# Reshaping a nanobody against holo-[acyl-carrier-protein] synthase

The target is bacterial holo-[acyl-carrier-protein] synthase, the enzyme that attaches the phosphopantetheine arm to acyl carrier protein. The site is a mostly helical patch that mixes charged and hydrophobic side chains. The binder is a 125-residue nanobody.

Target sequence: MIIGVGTDLVEIARIAQSIERLGERFIDRILTAAEKERWSEISNLEKANSFVAKRFAAKEAAVKALGTGIGLGVSFQHFNVSNLPSGQPVLTVDESIIARYDFPVSWHLSLTDEKAYAQAFVILESK

Starting nanobody: QVQLVESGGGSVQAGGSLRLSCAASGYTPDIRSMGWFRQAPGKEREGVAALNVKSGRTYYADSVKGRFTVSLDNAKNTVYLQMNSLKPEDTALYYCAATRRYYFPSSSAEEMDYWGQGTQVTVSA

Backbone model:
Amino acid sequence: MIIGVGTDLVEIARIAQSIERLGERFIDRILTAAEKERWSEISNLEKANSFVAKRFAAKEAAVKALGTGIGLGVSFQHFNVSNLPSGQPVLTVDESIIARYDFPVSWHLSLTDEKAYAQAFVILESK
Amino acid sequence: QVQLVESGGGSVQAGGSLRLSCAASGYTPDIRSMGWFRQAPGKEREGVAALNVKSGRTYYADSVKGRFTVSLDNAKNTVYLQMNSLKPEDTALYYCAATRRYYFPSSSAEEMDYWGQGTQVTVSA
């Protein structure tokens, strides 16, 4: 049963501007330690900015599916985006977030980007 | 135990070029960023350019974008600052710096873990 659905669309240039203006504080707010390590390995600046924009969009979409928004015990750090060998994105959510449900849940994530934008779509469902 | 030694400073006329070098010794794998700061007389030390050591990505202060280029030669453990189209307002003491954090020119100088002694750049009108 679908519990929630979320989507988010992010302008990559605004993410780039935030990184340049706020520096590491912005990165640390959005990315987990694992994601930051991956970000640190990307040599192409445009791809590095898109990487951050996709994670921002994914986590915004995830909190929309959750129905809470950021705050009150929910932060970007509770969500992690990794990839399968195929390149398929995988959303992993901290146990403190999913503990609010007394049944197992599944998270589904789709990511795409265009030159100017990153988009995420998240489904939260009961197993 | 990281030591940073700058060289390549000097005097040039406006429109000229200089290349600064920063030789690093005792470098450890936990250094994330290297970069350049400058301090003009009576002013605070300000960030000029930054380089992410692992990825090679670079960031620049708005005042130097398009004129300055930072680069790293891993084989020599040397960071360079190529300064083109120099202006009198670029006159300053230039410092090489390194940190175990990710540095951007907007970052505070207090976030740097290691400093060089500085090299003077003077640009005459």

Numbering is sequential along each chain rather than following an antibody scheme. All structures and binding effects here are computed, not measured, and may be mistaken. Every change is made in the binder, and each mutant is compared with the baseline, the best design so far.

## 1. Lys54Tyr and Tyr102Trp

Lys54 in CDR2 forms salt bridges with target Glu37 and Glu41. Tyr102 in CDR3 lies against target Glu24, Lys36, Trp39 and Ser40, and its backbone hydrogen-bonds to Glu24.

Put simply, the pair is predicted to make this binder stick much less tightly. No reliable pose emerges. Tyrosine lacks the charge that suits the glutamates, and tryptophan may fit position 102 poorly.

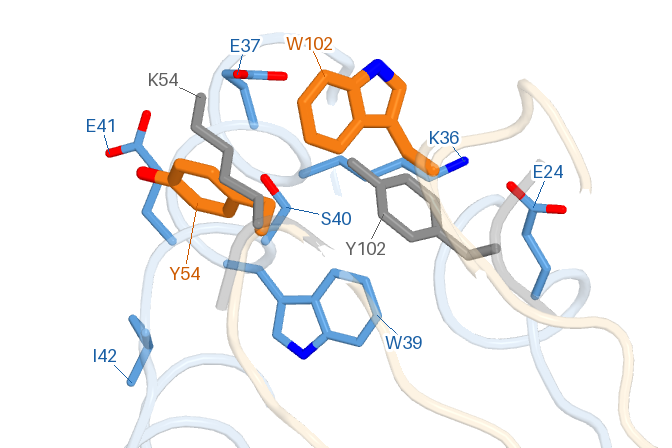
Lys54Tyr and Tyr102Trp near target Glu24, Glu37, Trp39 and Glu41, with old side chains gray, new ones orange and target residues blue. The close-ups each come from a single predicted structure, whose polar contacts are dashed; the discussion ignores those that don't recur across predictions.

## 2. Ser55Arg and Tyr102Trp

Ser55 in CDR2 rests against target Glu41, while Tyr102 spans target Glu24, Lys36, Trp39 and Ser40.

Carrying these changes, the binder is greatly impaired in modelled binding. Arg55 gains a salt bridge to Glu41, but binder Lys54 loses its bridge to target Glu37. Trp102 gives up the Lys36 contact and the hydrogen bond to Glu24. The new charge pair apparently cannot offset these losses.

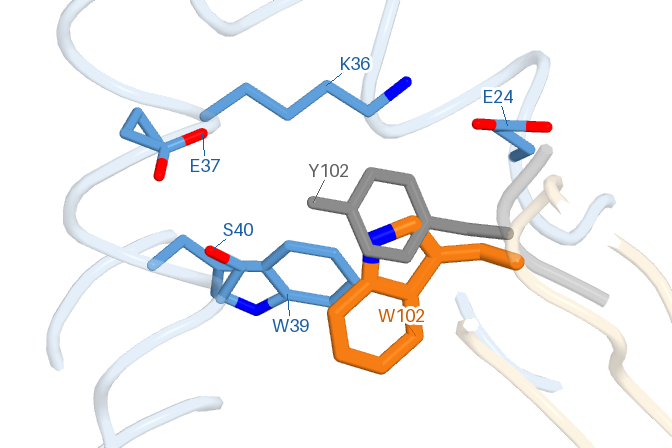
Tyr102Trp beside target Glu24, Lys36, Trp39 and Ser40.

## 3. Arg32Asn and Phe104Arg

Arg32 in CDR1 has no lasting target contact. Phe104 in CDR3 sits against target Ile19, Gly23, Glu24 and Trp39.

The model suggests that affinity ends up far lower than before, and it cannot place the binder with confidence. A long, charged arginine may suit this partly hydrophobic spot poorly, though Arg32Asn could contribute.

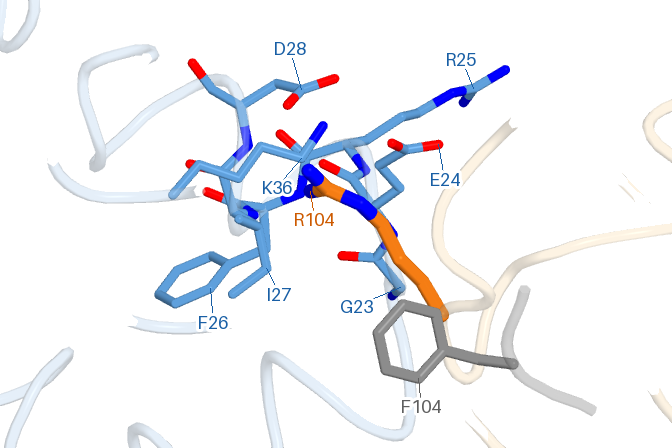
Phe104Arg near target Gly23, Glu24, Arg25 and Ile27.

## 4. Tyr59Phe and Phe104Ile

Tyr59 in CDR2 touches target Leu45, and Phe104 covers the patch around target Ile19 and Trp39.

For this mutant, the interface is predicted to bind much worse, with no dependable pose. Both replacements are hydrophobic, so that property alone seems insufficient. The missing hydroxyl or isoleucine's branched shape could be responsible.

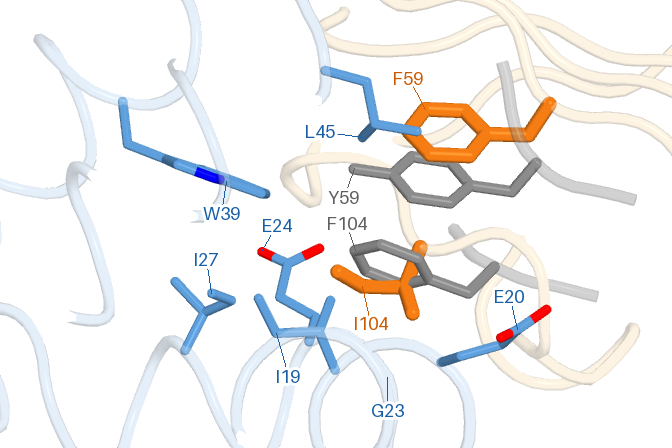
Tyr59Phe and Phe104Ile near target Ile19, Glu24, Trp39 and Leu45.

## 5. Asn52Phe and Pro105Leu

Asn52 in CDR2 only grazes target Trp39 and Ser40. Pro105 in CDR3 makes no regular target contact.

Relative to the baseline, these changes raise predicted affinity, and both carry forward. Phe52 settles against Trp39, while Leu105 has no consistent contact. Binder Ser55 gains a hydrogen bond to the Ser40 backbone, and binder Ser106 meets target Glu20, which loses its salt bridge to binder Lys65. An aromatic partner plausibly suits Trp39, and removing proline may let CDR3 adjust.

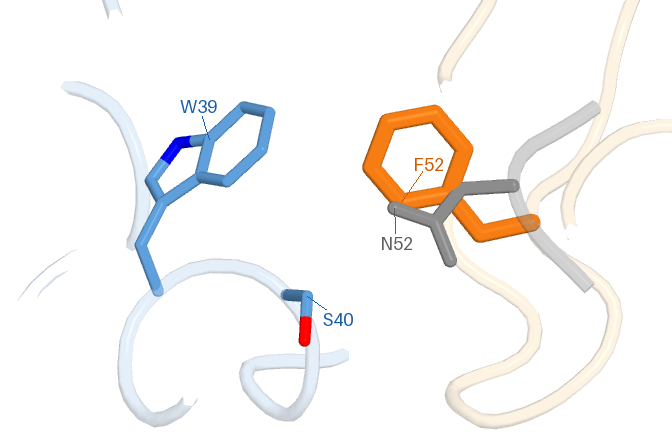
Asn52Phe beside target Trp39 and Ser40.

## 6. Arg57Trp and Tyr102His

Arg57 in CDR2 hydrogen-bonds to the backbone of target Trp39 and Ile42 and touches Ser43, Leu45 and Ala48. Tyr102 keeps its packing and now hydrogen-bonds to target Ser40.

In short, the pair is expected to loosen the binder's grip greatly. Trp57 bonds to the Ile42 and Ser43 backbone, and His102 bonds to Glu24 but leaves Lys36 and Ser40. Binder Ser55 and Tyr59 also lose their contacts. The new bonds seem to come at the expense of the surrounding fit.

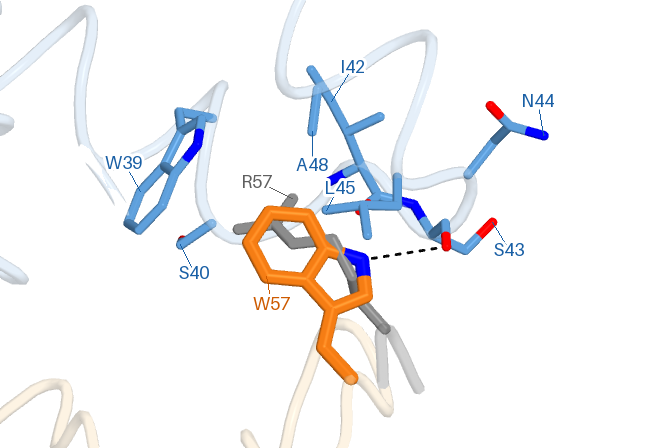
Arg57Trp near target Trp39, Ile42, Ser43, Leu45 and Ala48.

## 7. Tyr103Met and Ala109Pro

Tyr103 and Ala109 both lie in CDR3, and neither has a persistent contact with the target.

With these changes, the binder is improved in computed binding, and this mutant becomes the baseline. Neither new residue engages the target, and binder Ser106 loses its contact with target Glu20. The contacts do not explain the gain, although proline might steady the loop.

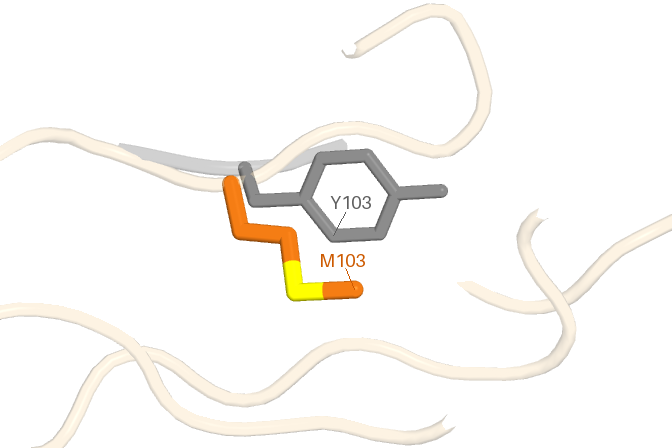
Tyr103Met, with no target residue near enough to be drawn.

## 8. Tyr102Ser and Phe104Tyr

Tyr102 hydrogen-bonds to target Glu24 and Ser40 and lies against Lys36 and Trp39. Phe104 still touches target Ile19, Gly23, Glu24 and Trp39.

The model puts affinity far below where it was and finds no trustworthy pose. Serine removes a broad packing surface, while the added hydroxyl at 104 may be hard to accommodate.

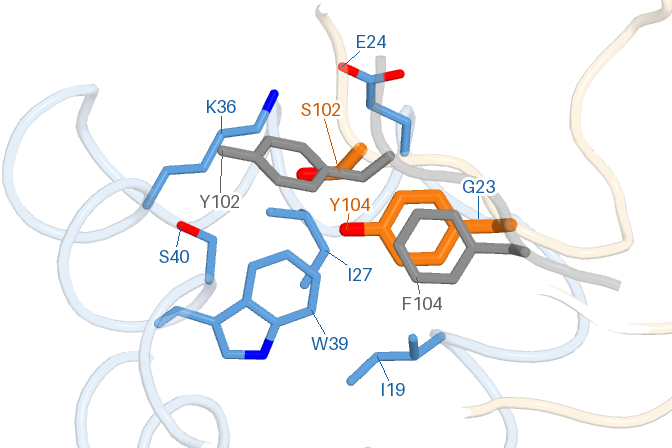
Tyr102Ser and Phe104Tyr near target Ile19, Glu24, Lys36 and Trp39.

## 9. Pro29Ser and Phe104Gly

Pro29 in CDR1 has no stable target contact. Phe104 presents its ring to target Ile19, Gly23, Glu24 and Trp39.

This mutant's interface is predicted to bind better, so both changes join the baseline. Ser29 remains uninvolved, and Gly104 only brushes target Glu20 through Gly23. Binder Tyr59 now reaches target Ile19 and Glu20. In exchange, binder Ser55 and Tyr102 lose their bonds to target Ser40, Ser55 leaves target Glu41, and binder Arg32 approaches the similarly charged target Lys36.

Glycine may let the loop settle in a way that arginine, isoleucine and tyrosine cannot, though Pro29Ser may share the credit.

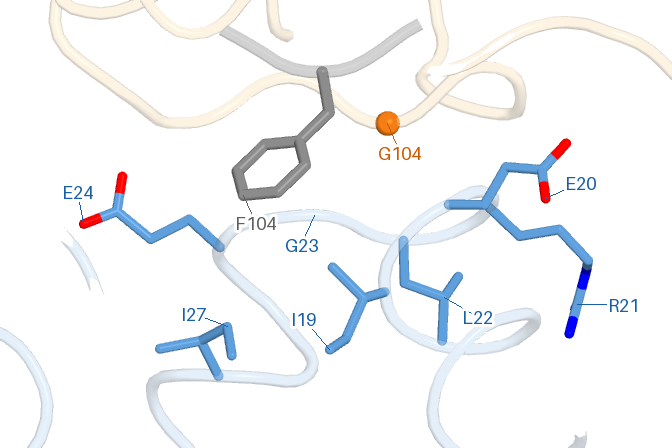
Phe104Gly beside target Ile19, Glu20, Arg21, Gly23 and Glu24.

## 10. Lys54Asn and Arg57Gln

Lys54 pairs with target Glu37 and Glu41. Arg57 bonds to the backbone of target Trp39 and Ile42 and contacts Leu45 and Ala48.

Set against the baseline, these changes sharply lower predicted affinity. Asn54 trades the salt bridges for a hydrogen bond to the target Ser40 backbone, and Gln57 keeps only Leu45. Shorter, neutral amides probably lack the charge and reach that this acidic region favors.

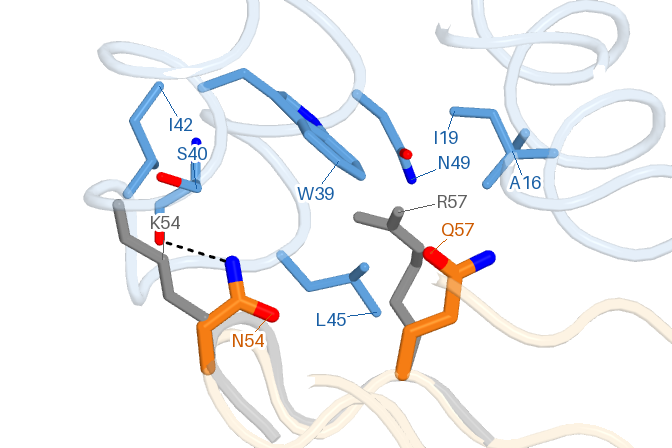
Lys54Asn and Arg57Gln near target Trp39, Ser40, Ile42 and Leu45.

## 11. Ser55Gln and Tyr102Asn

Ser55 now skims target Ser40, Ile42 and Ser43. Tyr102 hydrogen-bonds through its backbone to target Glu24 and also touches Lys36 and Trp39.

Put simply, the binder is predicted to stick far less tightly, and its position becomes uncertain. Asparagine probably cannot replace the ring's packing, and glutamine may crowd position 55.

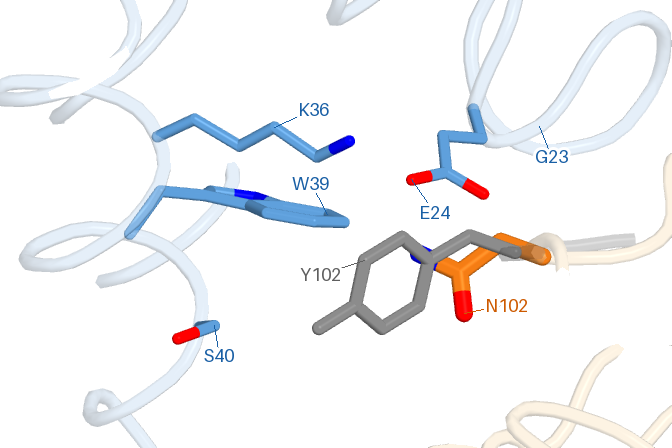
Tyr102Asn beside target Glu24, Lys36, Trp39 and Ser40.

## 12. Tyr102Asp and Leu105Tyr

Tyr102 lies across target Glu24, Lys36 and Trp39. In the current baseline, Leu105 forms backbone-to-backbone hydrogen bonds with target Glu20 and Arg21 and rests on Glu20.

Carrying this pair, the binder is severely impaired in modelled binding, with no settled pose. Aspartate would put negative charge beside Glu24, and a ring at 105 might disturb the backbone pairing.

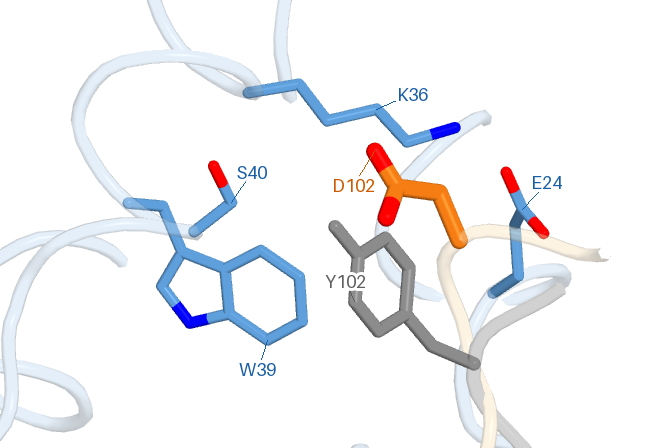
Tyr102Asp near target Glu24, Lys36, Trp39 and Ser40.

## 13. Arg32Lys and Leu105Gly

Arg32 sits near the positive target Lys36. Leu105 lies along target Glu20 and Arg21.

The model suggests much lower affinity than before. Lys32 has no lasting contact, and Gly105 keeps only the backbone bond to Glu20. Binder Ser106 loses its hold on Arg21, although binder Ser55 and Tyr102 regain bonds to target Ser40. Leucine may help hold this stretch against the target in a way that flexible glycine cannot.

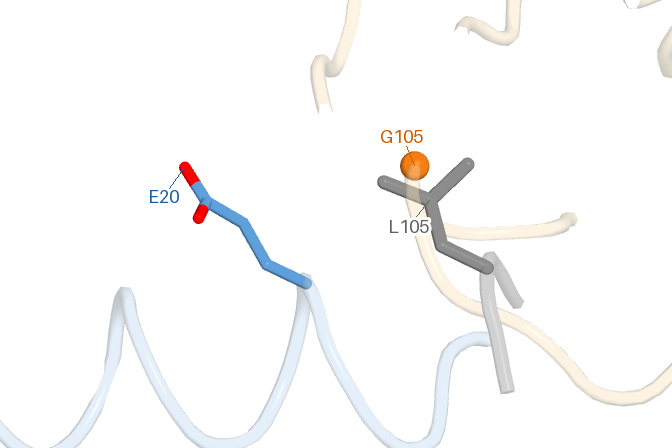
Leu105Gly beside target Glu20.

## 14. Leu105Phe and Glu111Ala

Leu105 pairs with the backbone of target Glu20 and Arg21. Glu111 in CDR3 forms a salt bridge with target Arg25.

For this mutant, computed binding is far worse. Phe105 hardly meets Glu20, Ala111 cannot form the bridge, and binder Tyr59 leaves target Ile19 and Glu20. Binder Phe52 and Ser55 gain contacts around target Ser40, but these apparently do not replace the lost anchoring.

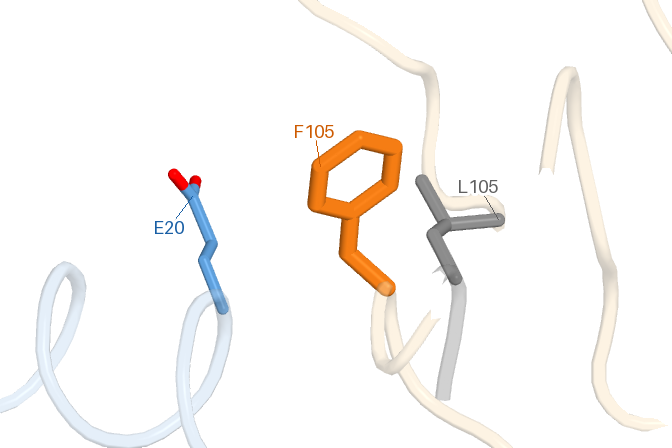
Leu105Phe beside target Glu20.

## 15. Ser55Leu and Leu105Asp

Ser55 lightly touches target Ser40, Ile42 and Ser43, while Leu105 rests on target Glu20 and bonds to its backbone.

Compared with the baseline, these changes greatly lower predicted affinity and leave no convincing pose. Aspartate may be repelled by Glu20, and leucine may be too bulky at 55.

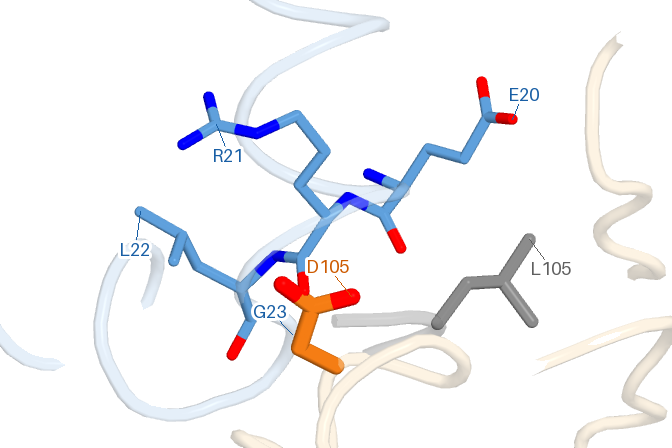
Leu105Asp near target Glu20, Arg21, Leu22 and Gly23.

## 16. Tyr59Asn and Glu111His

Tyr59 lies against target Ile19, Glu20 and Leu45. Glu111 pairs with target Arg25.

In short, the binder is expected to stick much less tightly, and the model cannot settle on a placement. Asparagine offers little surface to the hydrophobic residues, and histidine lacks the negative charge that complements arginine. Either loss could matter.

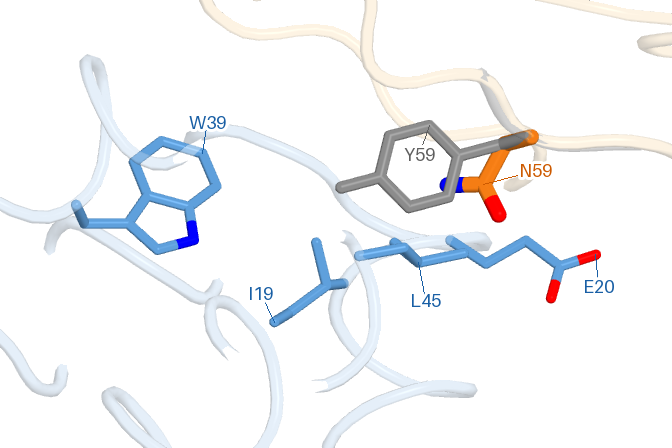
Tyr59Asn near target Ile19, Glu20, Trp39 and Leu45.

## 17. Gly104Asp and Ser107Asn

Gly104 passes lightly over target Glu20 through Gly23, and Ser107, also in CDR3, just reaches target Arg21.

With these changes, the binder is strongly impaired in predicted binding and has no reliable pose. Aspartate would restrict the backbone and add negative charge near target Glu20 and Glu24. The role of Asn107 is unresolved.

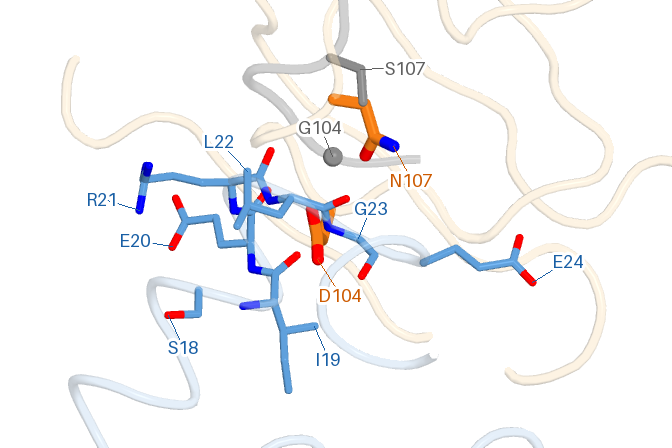
Gly104Asp and Ser107Asn near target Glu20, Arg21, Gly23 and Glu24.

## What this target wants

The best design is mutant 9, which combines Pro29Ser, Asn52Phe, Tyr103Met, Phe104Gly, Pro105Leu and Ala109Pro. It is predicted to bind far better than the starting nanobody, with a confidently modelled interface.

Final nanobody: QVQLVESGGGSVQAGGSLRLSCAASGYTSDIRSMGWFRQAPGKEREGVAALFVKSGRTYYADSVKGRFTVSLDNAKNTVYLQMNSLKPEDTALYYCAATRRYMGLSSSPEEMDYWGQGTQVTVSA

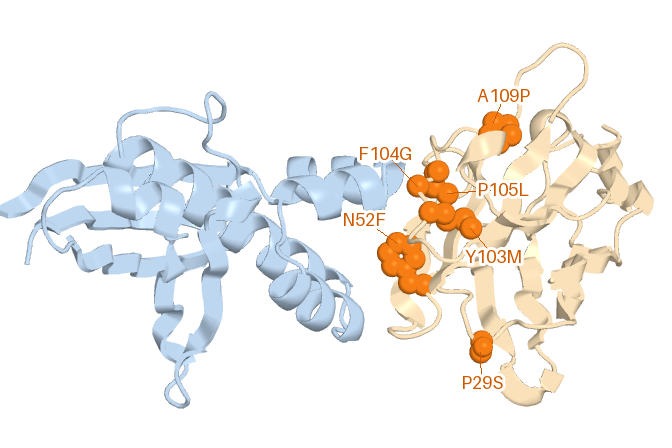
The final complex, with the target pale blue, the binder pale orange and side chains that differ from the start as orange spheres.

Because the changes come in pairs, each position's role is an inference. In CDR2, the predictions favor an aromatic residue at 52 against target Trp39, lysine at 54 facing target Glu37 and Glu41, and a small residue at 55. They also favor arginine at 57, reaching the backbone of target Trp39 and Ile42, and tyrosine at 59, over target Ile19 and Leu45.

In CDR3, they favor tyrosine at 102 across target Glu24, Lys36 and Trp39, since every mutant that replaces it fares far worse. Glycine at 104 and leucine at 105 accompany a loop that pairs its backbone with target Glu20 and Arg21, while glutamate at 111 complements target Arg25.

The predictions argue against acidic residues at 102, 104 or 105 near the target's glutamates, against rings or glycine in place of Leu105, and against giving up the charges at 54, 57 and 111. Here they reward a well-fitting CDR3 backbone over added bulk or an isolated new bond.